The target was a Swt1-like HEPN domain-containing protein from bacteria, or possibly one domain of it. Its binding site was a mostly helical surface formed by the two ends of the chain, with a hydrophobic patch bordered by charged side chains.

Target sequence: MATVYVAIAAFENTVREFVSKRLLEIVGADWWKSAVPEKIRTRAETRMAQEAKVRWHTPRGDEPLNYTEFGDLASIMANNWQHFENHLESQDWTRQIMSTLERSRNVIMHSGELGLQDVERIGTAIRDWIRQVGA

The starting design, a 72-residue minibinder: DKLKEFTEEIKRRFPGYSEAKINLMFALFELYYEINGYSSYTKEFIRDIKVNLAGDEEKADEIIEYLKKLFQ

Predicted structure:
């Protein structure tokens, strides 16, 4: 389970990098405020502020994007589909990949176990993304 | 640990790779190796690392050899 969790986390960071790089390139330095849906932006900023108050623990990161989840990332891409459509197969495909990984991560986070087929599905989903986008 | 050692070496050899990409290469190799060991299924994932993540077959061969040494 630990190895699977690390793979999901590493993949999530590659998706964050993809989203931020595309939006920074096309929308510019103000992309976080102008391109990210208000509910997602506000929630991520609230999480960041709350973690900053817990001084005894290292925070997730220095950027609000670090405080988004797979579902948030899918929504950001869908809301800016004109900037992502040439790199992604479809909005449905994108949401399916993100949802699959989030479901498995949530099982592990609640001390559950994944079956072999679930682990193979995670590997396939990451591989499909890499082939489509290039990581 | 092994991830930190791998990350530092790959950054040194190939400064063009992002840390996210380096971490994903390590994580996929470890995951696939844990599931199947070194078998024909591992070859398929190794090929995907070569083509899609490393982008260069010779660089990919070096990365994979280093990973094999770390996990021996």
């Amino acid at each position: 389970m630990a190895t699977v969790y690390v793979a999901i986390a590493a993949f999530e960071n590659t998706v964050r990098e993809f989203v931020s790089k595309r939006l920074l390139e096309i929308v510019g330095a103000d992309w976080w405020k102008s391109a990210v849906p208000e509910k997602i932006r506000t929630r991520a900023e609230t999480r960041m502020a709350q973690e900053a108050k817990v001084r005894w623990h290292t925070p997730r990161g220095d950027e609000p994007l670090n405080y988004t989840e797979f579902g948030d990332l899918a929504s950001i891409m869908a809301n800016n589909w004109q900037h992502f459509e040439n790199h992604l197969e479809s909005q449905d495909w994108t949401r399916q990949i993100m949802s699959t990984l989030e479901r498995s991560r949530n099982v592990i986070m609640h001390s559950g176990e994944l079956g072999l087929q679930d682990v193979e599905r995670i590997g396939t989903a990451i591989r499909d993304w890499i082939r489509q986008v290039g990581a | 640990d092994k991830l930190k050692e791998f990350t530092e070496e790959i950054k040194r050899r190939f400064p063009g790779y992002s840390e996210a990409k380096i971490n994903l290469m390590f994580a996929l190799f470890e995951l696939y190796y844990e599931i199947n060991g070194y078998s024909s299924y591992t070859k398929e994932f190794i090929r995907d690392i070569k083509v899609n993540l490393a982008g260069d077959e010779e660089k990919a061969d070096e990365i994979i050899e280093y990973l094999k040494k770390l996990f021996q």

All structures and effects on binding described here were computed, and none was measured in an experiment.

At the start, the binder's second helix lay along the target from Thr3 to Thr14, while its third helix faced target Arg127, Ile130 and Arg131. Each trial made one or more swaps in the parent sequence, meaning the best design so far, and the swaps were kept only if the variant improved on it.

The first trial made two swaps in the binder's second helix, Leu24→Asp and Ala27→Gly. Leu24 had rested against target Ala10, Phe11, Thr14 and Ile130, and Ala27 against Val6 and Ala7. Predicted affinity decreased, and the variant could not be placed reliably on the target. Burying a charge in a greasy patch is costly, and glycine tends to loosen a helix, so either swap could have been responsible.

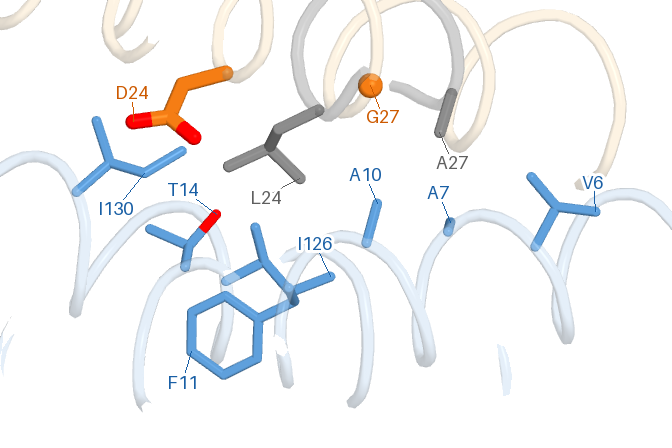
Leu24→Asp and Ala27→Gly, with old side chains in gray, new ones in orange, and target residues including Val6, Ala10 and Phe11 in blue. These views use one predicted model apiece and draw its polar contacts as dashes; the text goes by what most predictions agree on, which may be fewer bonds.

The second trial combined Asn23→Tyr, Glu44→Asn, Arg47→Met and Asp48→Asn. Binder Asn23 had grazed target Ala10. On the third helix, Glu44 had formed a salt bridge with target Arg127, Asp48 had bridged to both Arg127 and Arg131, and Arg47 had sat near the like charge of Arg131. Predicted affinity was lower, with no dependable bound arrangement. Neutralizing the acids may have cost more than removing the repulsion gained.

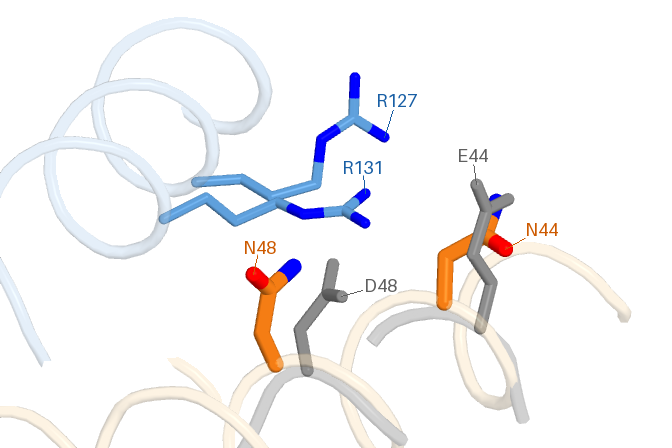
Asp48→Asn and Glu44→Asn beside target Arg127 and Arg131.

In the third trial, Tyr17→Ile changed a binder loop and Ala54→Val the third helix. Neither original residue had kept steady contact with the target. Predicted affinity increased, and both swaps entered the parent sequence. The new side chains made no steady contact either, so the interface offered no explanation for the gain.

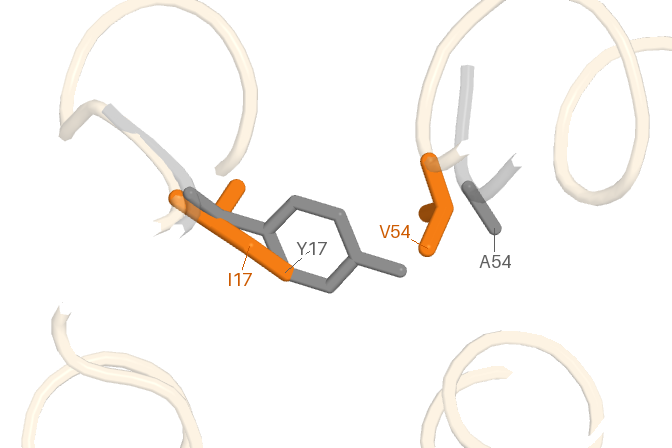
Ala54→Val and Tyr17→Ile, with no target residue near enough to draw.

The fourth trial shortened two side chains on the second helix through Leu28→Val and Glu34→Asp. Leu28 had leaned on target Ile126, and Glu34 had hydrogen-bonded to target Thr3. The variant's predicted affinity was lower. Asp34 kept the hydrogen bond, but Val28 hardly reached Ile126, which made lost hydrophobic packing the likelier cause, though the swaps were not separated.

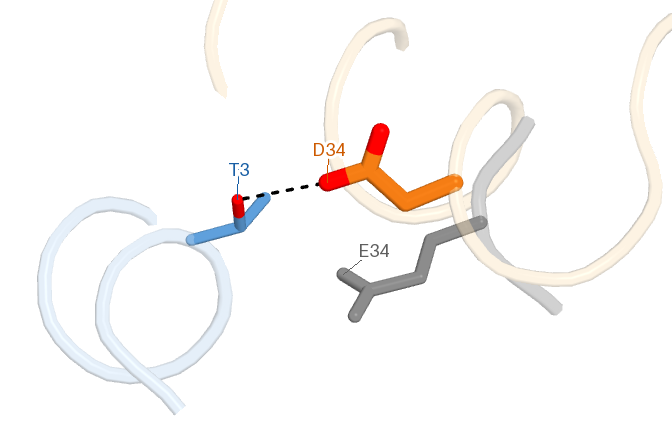
Glu34→Asp next to target Thr3.

The fifth trial tested Leu24→Ile alone, at the binder position nestled among target Ala10, Phe11, Thr14 and Ile130. Predicted affinity decreased sharply, and the model no longer settled on a trustworthy complex. Isoleucine matches leucine in size and is similarly greasy, but it branches closer to the backbone. This patch therefore seemed to select for shape as well as hydrophobicity.

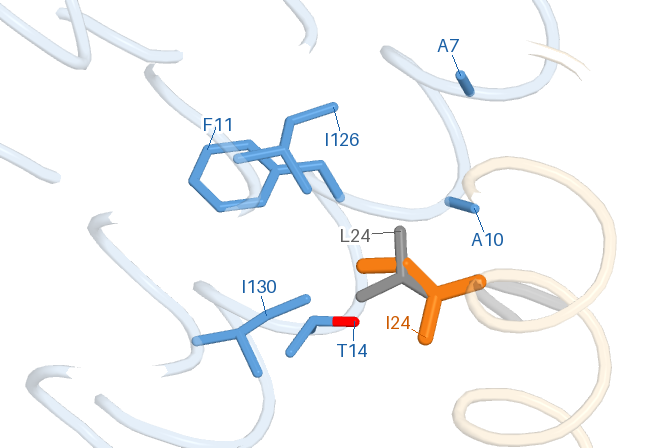
Leu24→Ile among target Ala7, Ala10, Phe11, Thr14, Ile126 and Ile130.

The sixth trial paired Glu30→Ala with Ile35→Gln, both on the second helix. Glu30 had lain against target Thr3, and Ile35 against target Val119. Predicted affinity was higher, and the pair was carried forward. Ala30 only brushed Thr3, while Gln35 still met Val119. Elsewhere, binder Leu24 gained packing with target Ile126, and binder Asp48 with target Arg131. The helices may have seated more snugly, though neither swap could be credited alone.

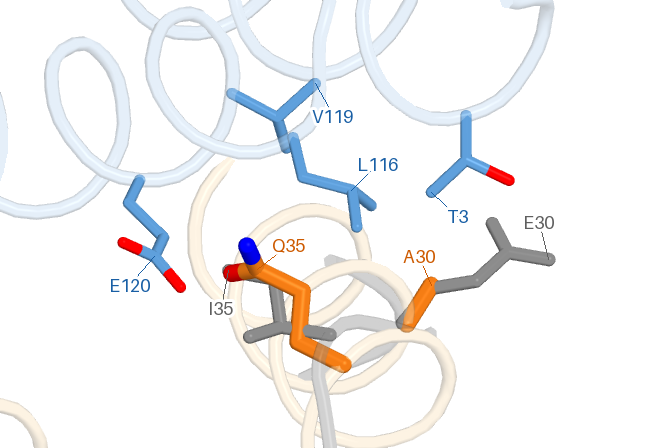
Ile35→Gln and Glu30→Ala with target Thr3, Leu116, Val119 and Glu120.

Asp48→Glu and Tyr66→Phe made up the seventh trial. Binder Asp48 had been salt-bridged to target Arg127 and Arg131, whereas Tyr66, on the fourth helix, had no lasting target contact. Predicted affinity decreased. Glu48 lay against Arg127 without either salt bridge. Binder Leu24 also lost its packing with target Ile126, and binder Asn52 its backbone hydrogen bond to target Ala135. The longer acid may have fitted poorly between the arginines in this design.

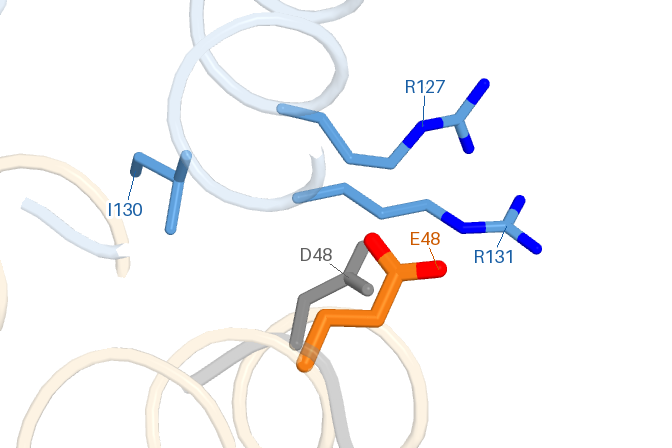
Asp48→Glu near target Arg127, Ile130 and Arg131.

The eighth trial isolated Asp48→Glu, again replacing the aspartate that paired with both target arginines. Predicted affinity was far lower than that of the parent sequence. Glu48 pressed against Arg127 and bridged only to Arg131. Some contacts appeared, including a salt bridge from binder Glu44 to Arg127, but binder Phe45 came away from Arg127, and the same Leu24 and Asn52 contacts vanished as before. In this background, one extra methylene apparently shifted the wider interface.

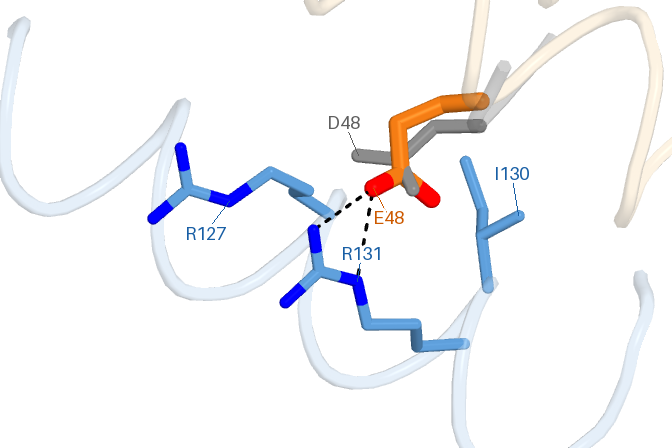
The lone Asp48→Glu swap with target Arg127, Ile130 and Arg131.

The ninth trial made the swap Lys50→Tyr on the third helix, where the lysine had no consistent target partner. Predicted affinity increased, so Tyr50 joined the parent sequence. The tyrosine found no partner either, but binder Leu24, Phe45 and Ile49 gained packing with target Ile130, Gly123 and Arg127, respectively. Its effect was probably indirect, perhaps through how the third helix sat within the binder.

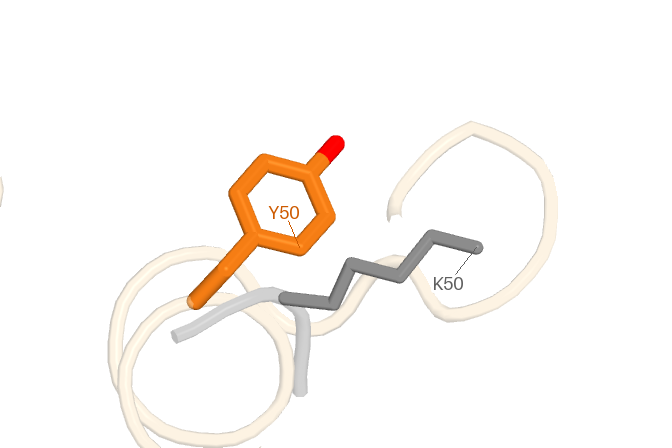
Lys50→Tyr, with no target residue within drawing range.

The tenth trial brought Asn23→Asp together with Leu28→Ala. Binder Asn23 had only skimmed target Ala10, while Leu28 had rested on target Ile126. There was a large decrease in predicted affinity. Asp23 still skimmed Ala10, but Ala28 lost steady contact with the target. Binder Ile49 also left target Ile130, although Phe45 picked up target Thr124. A gap over Ile126 was a plausible cause, and the new charge may have contributed.

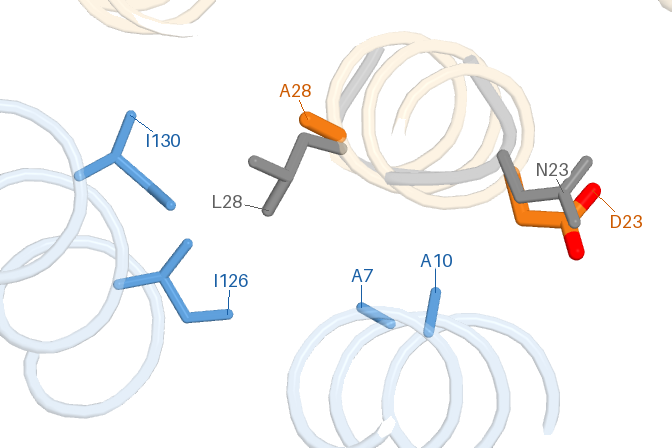
Leu28→Ala and Asn23→Asp opposite target Ala7, Ala10, Ile126 and Ile130.

The eleventh trial introduced Lys21→Met, Leu24→Phe, Asn52→Phe and Leu53→Phe. Binder Lys21 had lightly touched target Thr14 and Glu17, and Leu24 had filled its usual patch around target Phe11. Asn52 and Leu53 had both met target Ile130, with Asn52 also reaching Arg131. Predicted affinity was much lower, and no reliable binding geometry emerged. Three new aromatic rings around Ile130 may have been more than the space could hold.

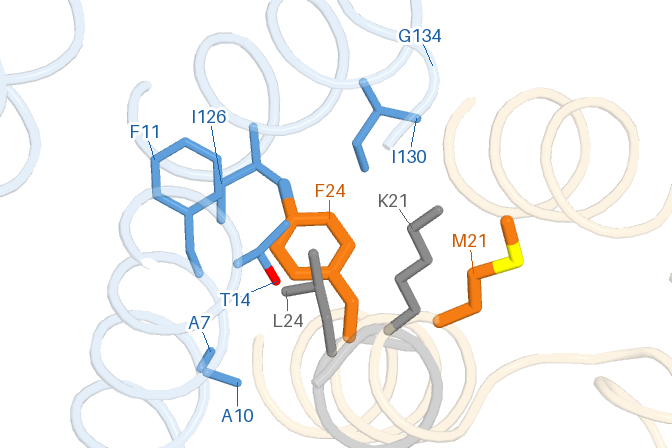
Leu24→Phe and Lys21→Met with target residues including Phe11, Thr14, Ile130 and Gly134.

In the twelfth trial, Ala20→Leu enlarged a second-helix residue that had sat against target Thr14. Predicted affinity decreased. Leu20 contacted target Asn13 and Glu17 instead, putting a greasy side chain against polar ones. Alanine's small methyl group probably suited this close approach better.

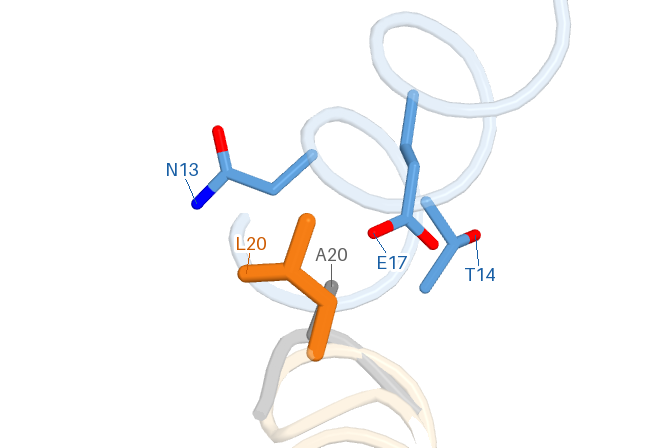
Ala20→Leu beside target Asn13, Thr14 and Glu17.

The thirteenth trial combined Leu28→Thr and Ala30→Leu. Binder Leu28 had covered target Ile126, and Ala30 had made glancing contact with target Thr3. Predicted affinity came out lower. Leu30 did no more than glance off Thr3, while Thr28 had no steady target contact and binder Ile49 lost its packing with target Ile130. Like valine and alanine, threonine seemed too short for position 28, though each had been tested alongside another swap.

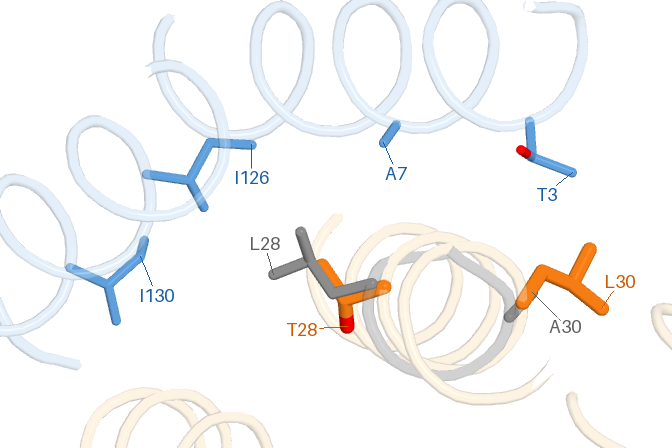
Leu28→Thr and Ala30→Leu with target Thr3, Ala7, Ile126 and Ile130.

The fourteenth trial consisted of Leu3→Glu, on the binder's first helix, plus Asp48→Glu and Tyr66→Phe. Of the old residues, only Asp48 had steadily engaged the target, at Arg127 and Arg131. Predicted affinity was higher, and all three swaps were kept. This time Glu48 lay along Arg127 and formed salt bridges with both arginines, although binder Asn52 lost its packing with Arg131. Glu3 and Phe66 made no steady target contact.

This variant differed from the seventh trial's only by Glu3 and the inherited Tyr50. Glutamate at position 48 thus seemed to work when the rest of the binder let it pair with both arginines, but the contacts did not reveal how the other changes allowed that.

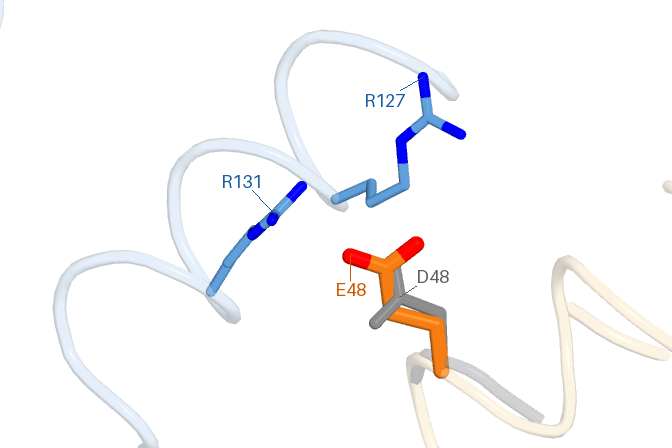
Asp48→Glu facing target Arg127 and Arg131.

The fifteenth trial spread its swaps across the binder: Arg12→Lys on the first helix, Asn36→Val on the second, Tyr38→Leu in a loop and Leu70→Met on the fourth helix. None of the old residues had held a stable target contact. Predicted affinity increased, and this variant became the parent sequence. Val36 lightly brushed target Leu116, Val119 and Glu120, while the other three still lacked steady contacts. Binder Asn52 regained target Arg131, and binder Tyr32 lost its packing with target Gly123. These small shifts did not clearly explain the gain.

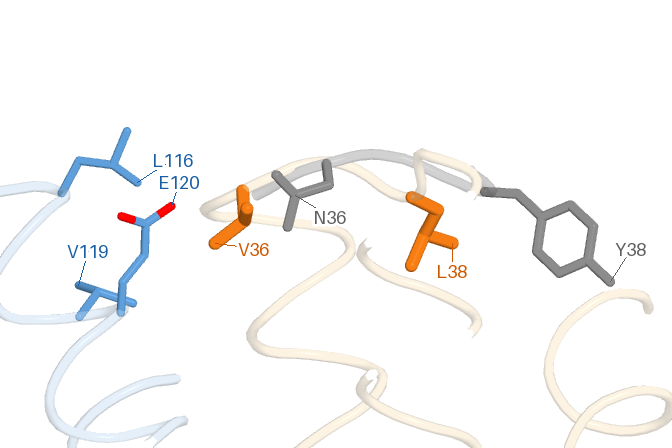
Asn36→Val and Tyr38→Leu near target Leu116, Val119 and Glu120.

The sixteenth trial applied Leu24→Ala, Tyr32→Lys, Gln35→Met and Glu48→Met. Binder Leu24 had fitted against target Ala10, Phe11 and Thr14, and Glu48 had paired with both arginines. Tyr32 had grazed target Glu120 and Gly123, and Gln35 the area around target Val4 and Val119. Predicted affinity decreased steeply. Ala24 retained only Ala10, Lys32 had no steady contact, and Met48 touched the arginines with no charge to offer them. New contacts from binder Met35, Leu38 and Ser39 around target Val119 and Glu120 apparently could not offset the losses.

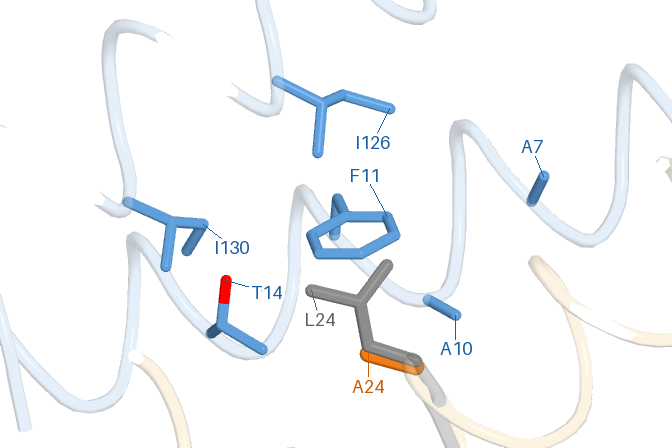
Leu24→Ala with target residues including Ala10, Phe11 and Thr14.

The seventeenth trial joined Leu24→Phe with Leu31→Ile and Ile49→Thr. Binder Leu24 had contacted target Ala10, Phe11 and Thr14; Leu31 had sat among target Thr3, Val4, Ala7 and Val119; and Ile49 had met target Arg127 and Ile130. Predicted affinity was far lower, and the variant's position on the target was uncertain. Added bulk, altered branching and lost hydrophobic surface could each have spoiled the fit.

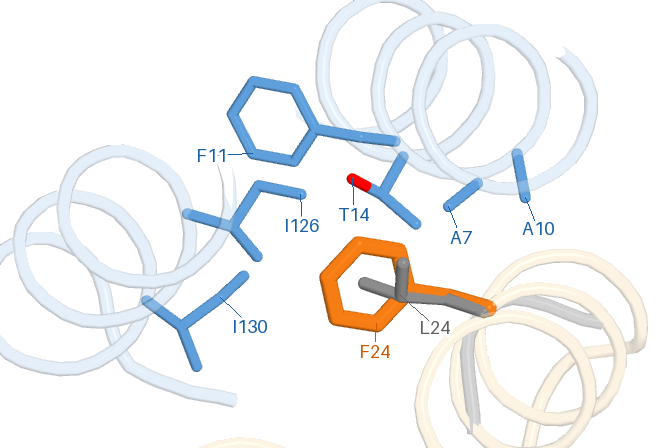
Leu24→Phe, with the variant laid onto the earlier design's pose, near target residues including Ala10, Phe11, Thr14 and Ile130.

The best design overall came from the fifteenth trial, with a confidently modelled interface and far higher predicted affinity than the start. It carried Leu3→Glu, Arg12→Lys, Tyr17→Ile, Glu30→Ala, Ile35→Gln, Asn36→Val, Tyr38→Leu, Asp48→Glu, Lys50→Tyr, Ala54→Val, Tyr66→Phe and Leu70→Met.

Final sequence: DKEKEFTEEIKKRFPGISEAKINLMFALFALYYEQVGLSSYTKEFIREIYVNLVGDEEKADEIIEFLKKMFQ

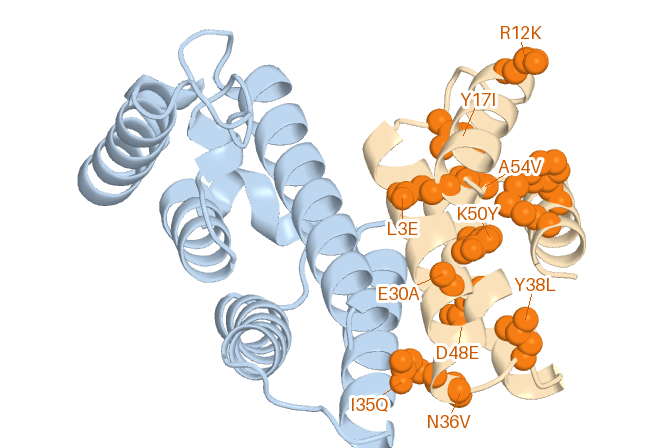
The whole final complex, with the target in pale blue, the binder in pale orange and side chains that differ from the start as orange spheres.

Against this target, the predictions favored a closely fitted hydrophobic stripe on the binder's second helix. Leucine at position 24, facing target Ala10, Phe11 and Thr14, was the clearest preference, since every variant that replaced it fared worse, even with isoleucine alone. The stripe also included Leu28, long enough to reach target Ile126, Leu31 near target Val4 and Val119, and small alanines at positions 20 and 27. At its edge, binder Ser18 hydrogen-bonded to target Glu17, and Lys21 to the backbone of target Ala135.

On the third helix, the predictions favored an acid at position 48 that could pair with both target Arg127 and Arg131, with the choice of aspartate or glutamate depending on the rest of the binder. Around it, hydrophobic Phe45, Ile49 and Leu53 covered target Gly123, Arg127 and Ile130, while Asn52 made a backbone hydrogen bond to target Ala135. The models argued against shrinking, reshaping or charging the central leucines, crowding Ile130 with aromatic rings, and neutralizing the acid at position 48. Predicted gains came mostly from swaps at the rim or away from the interface, with the hydrophobic center left intact.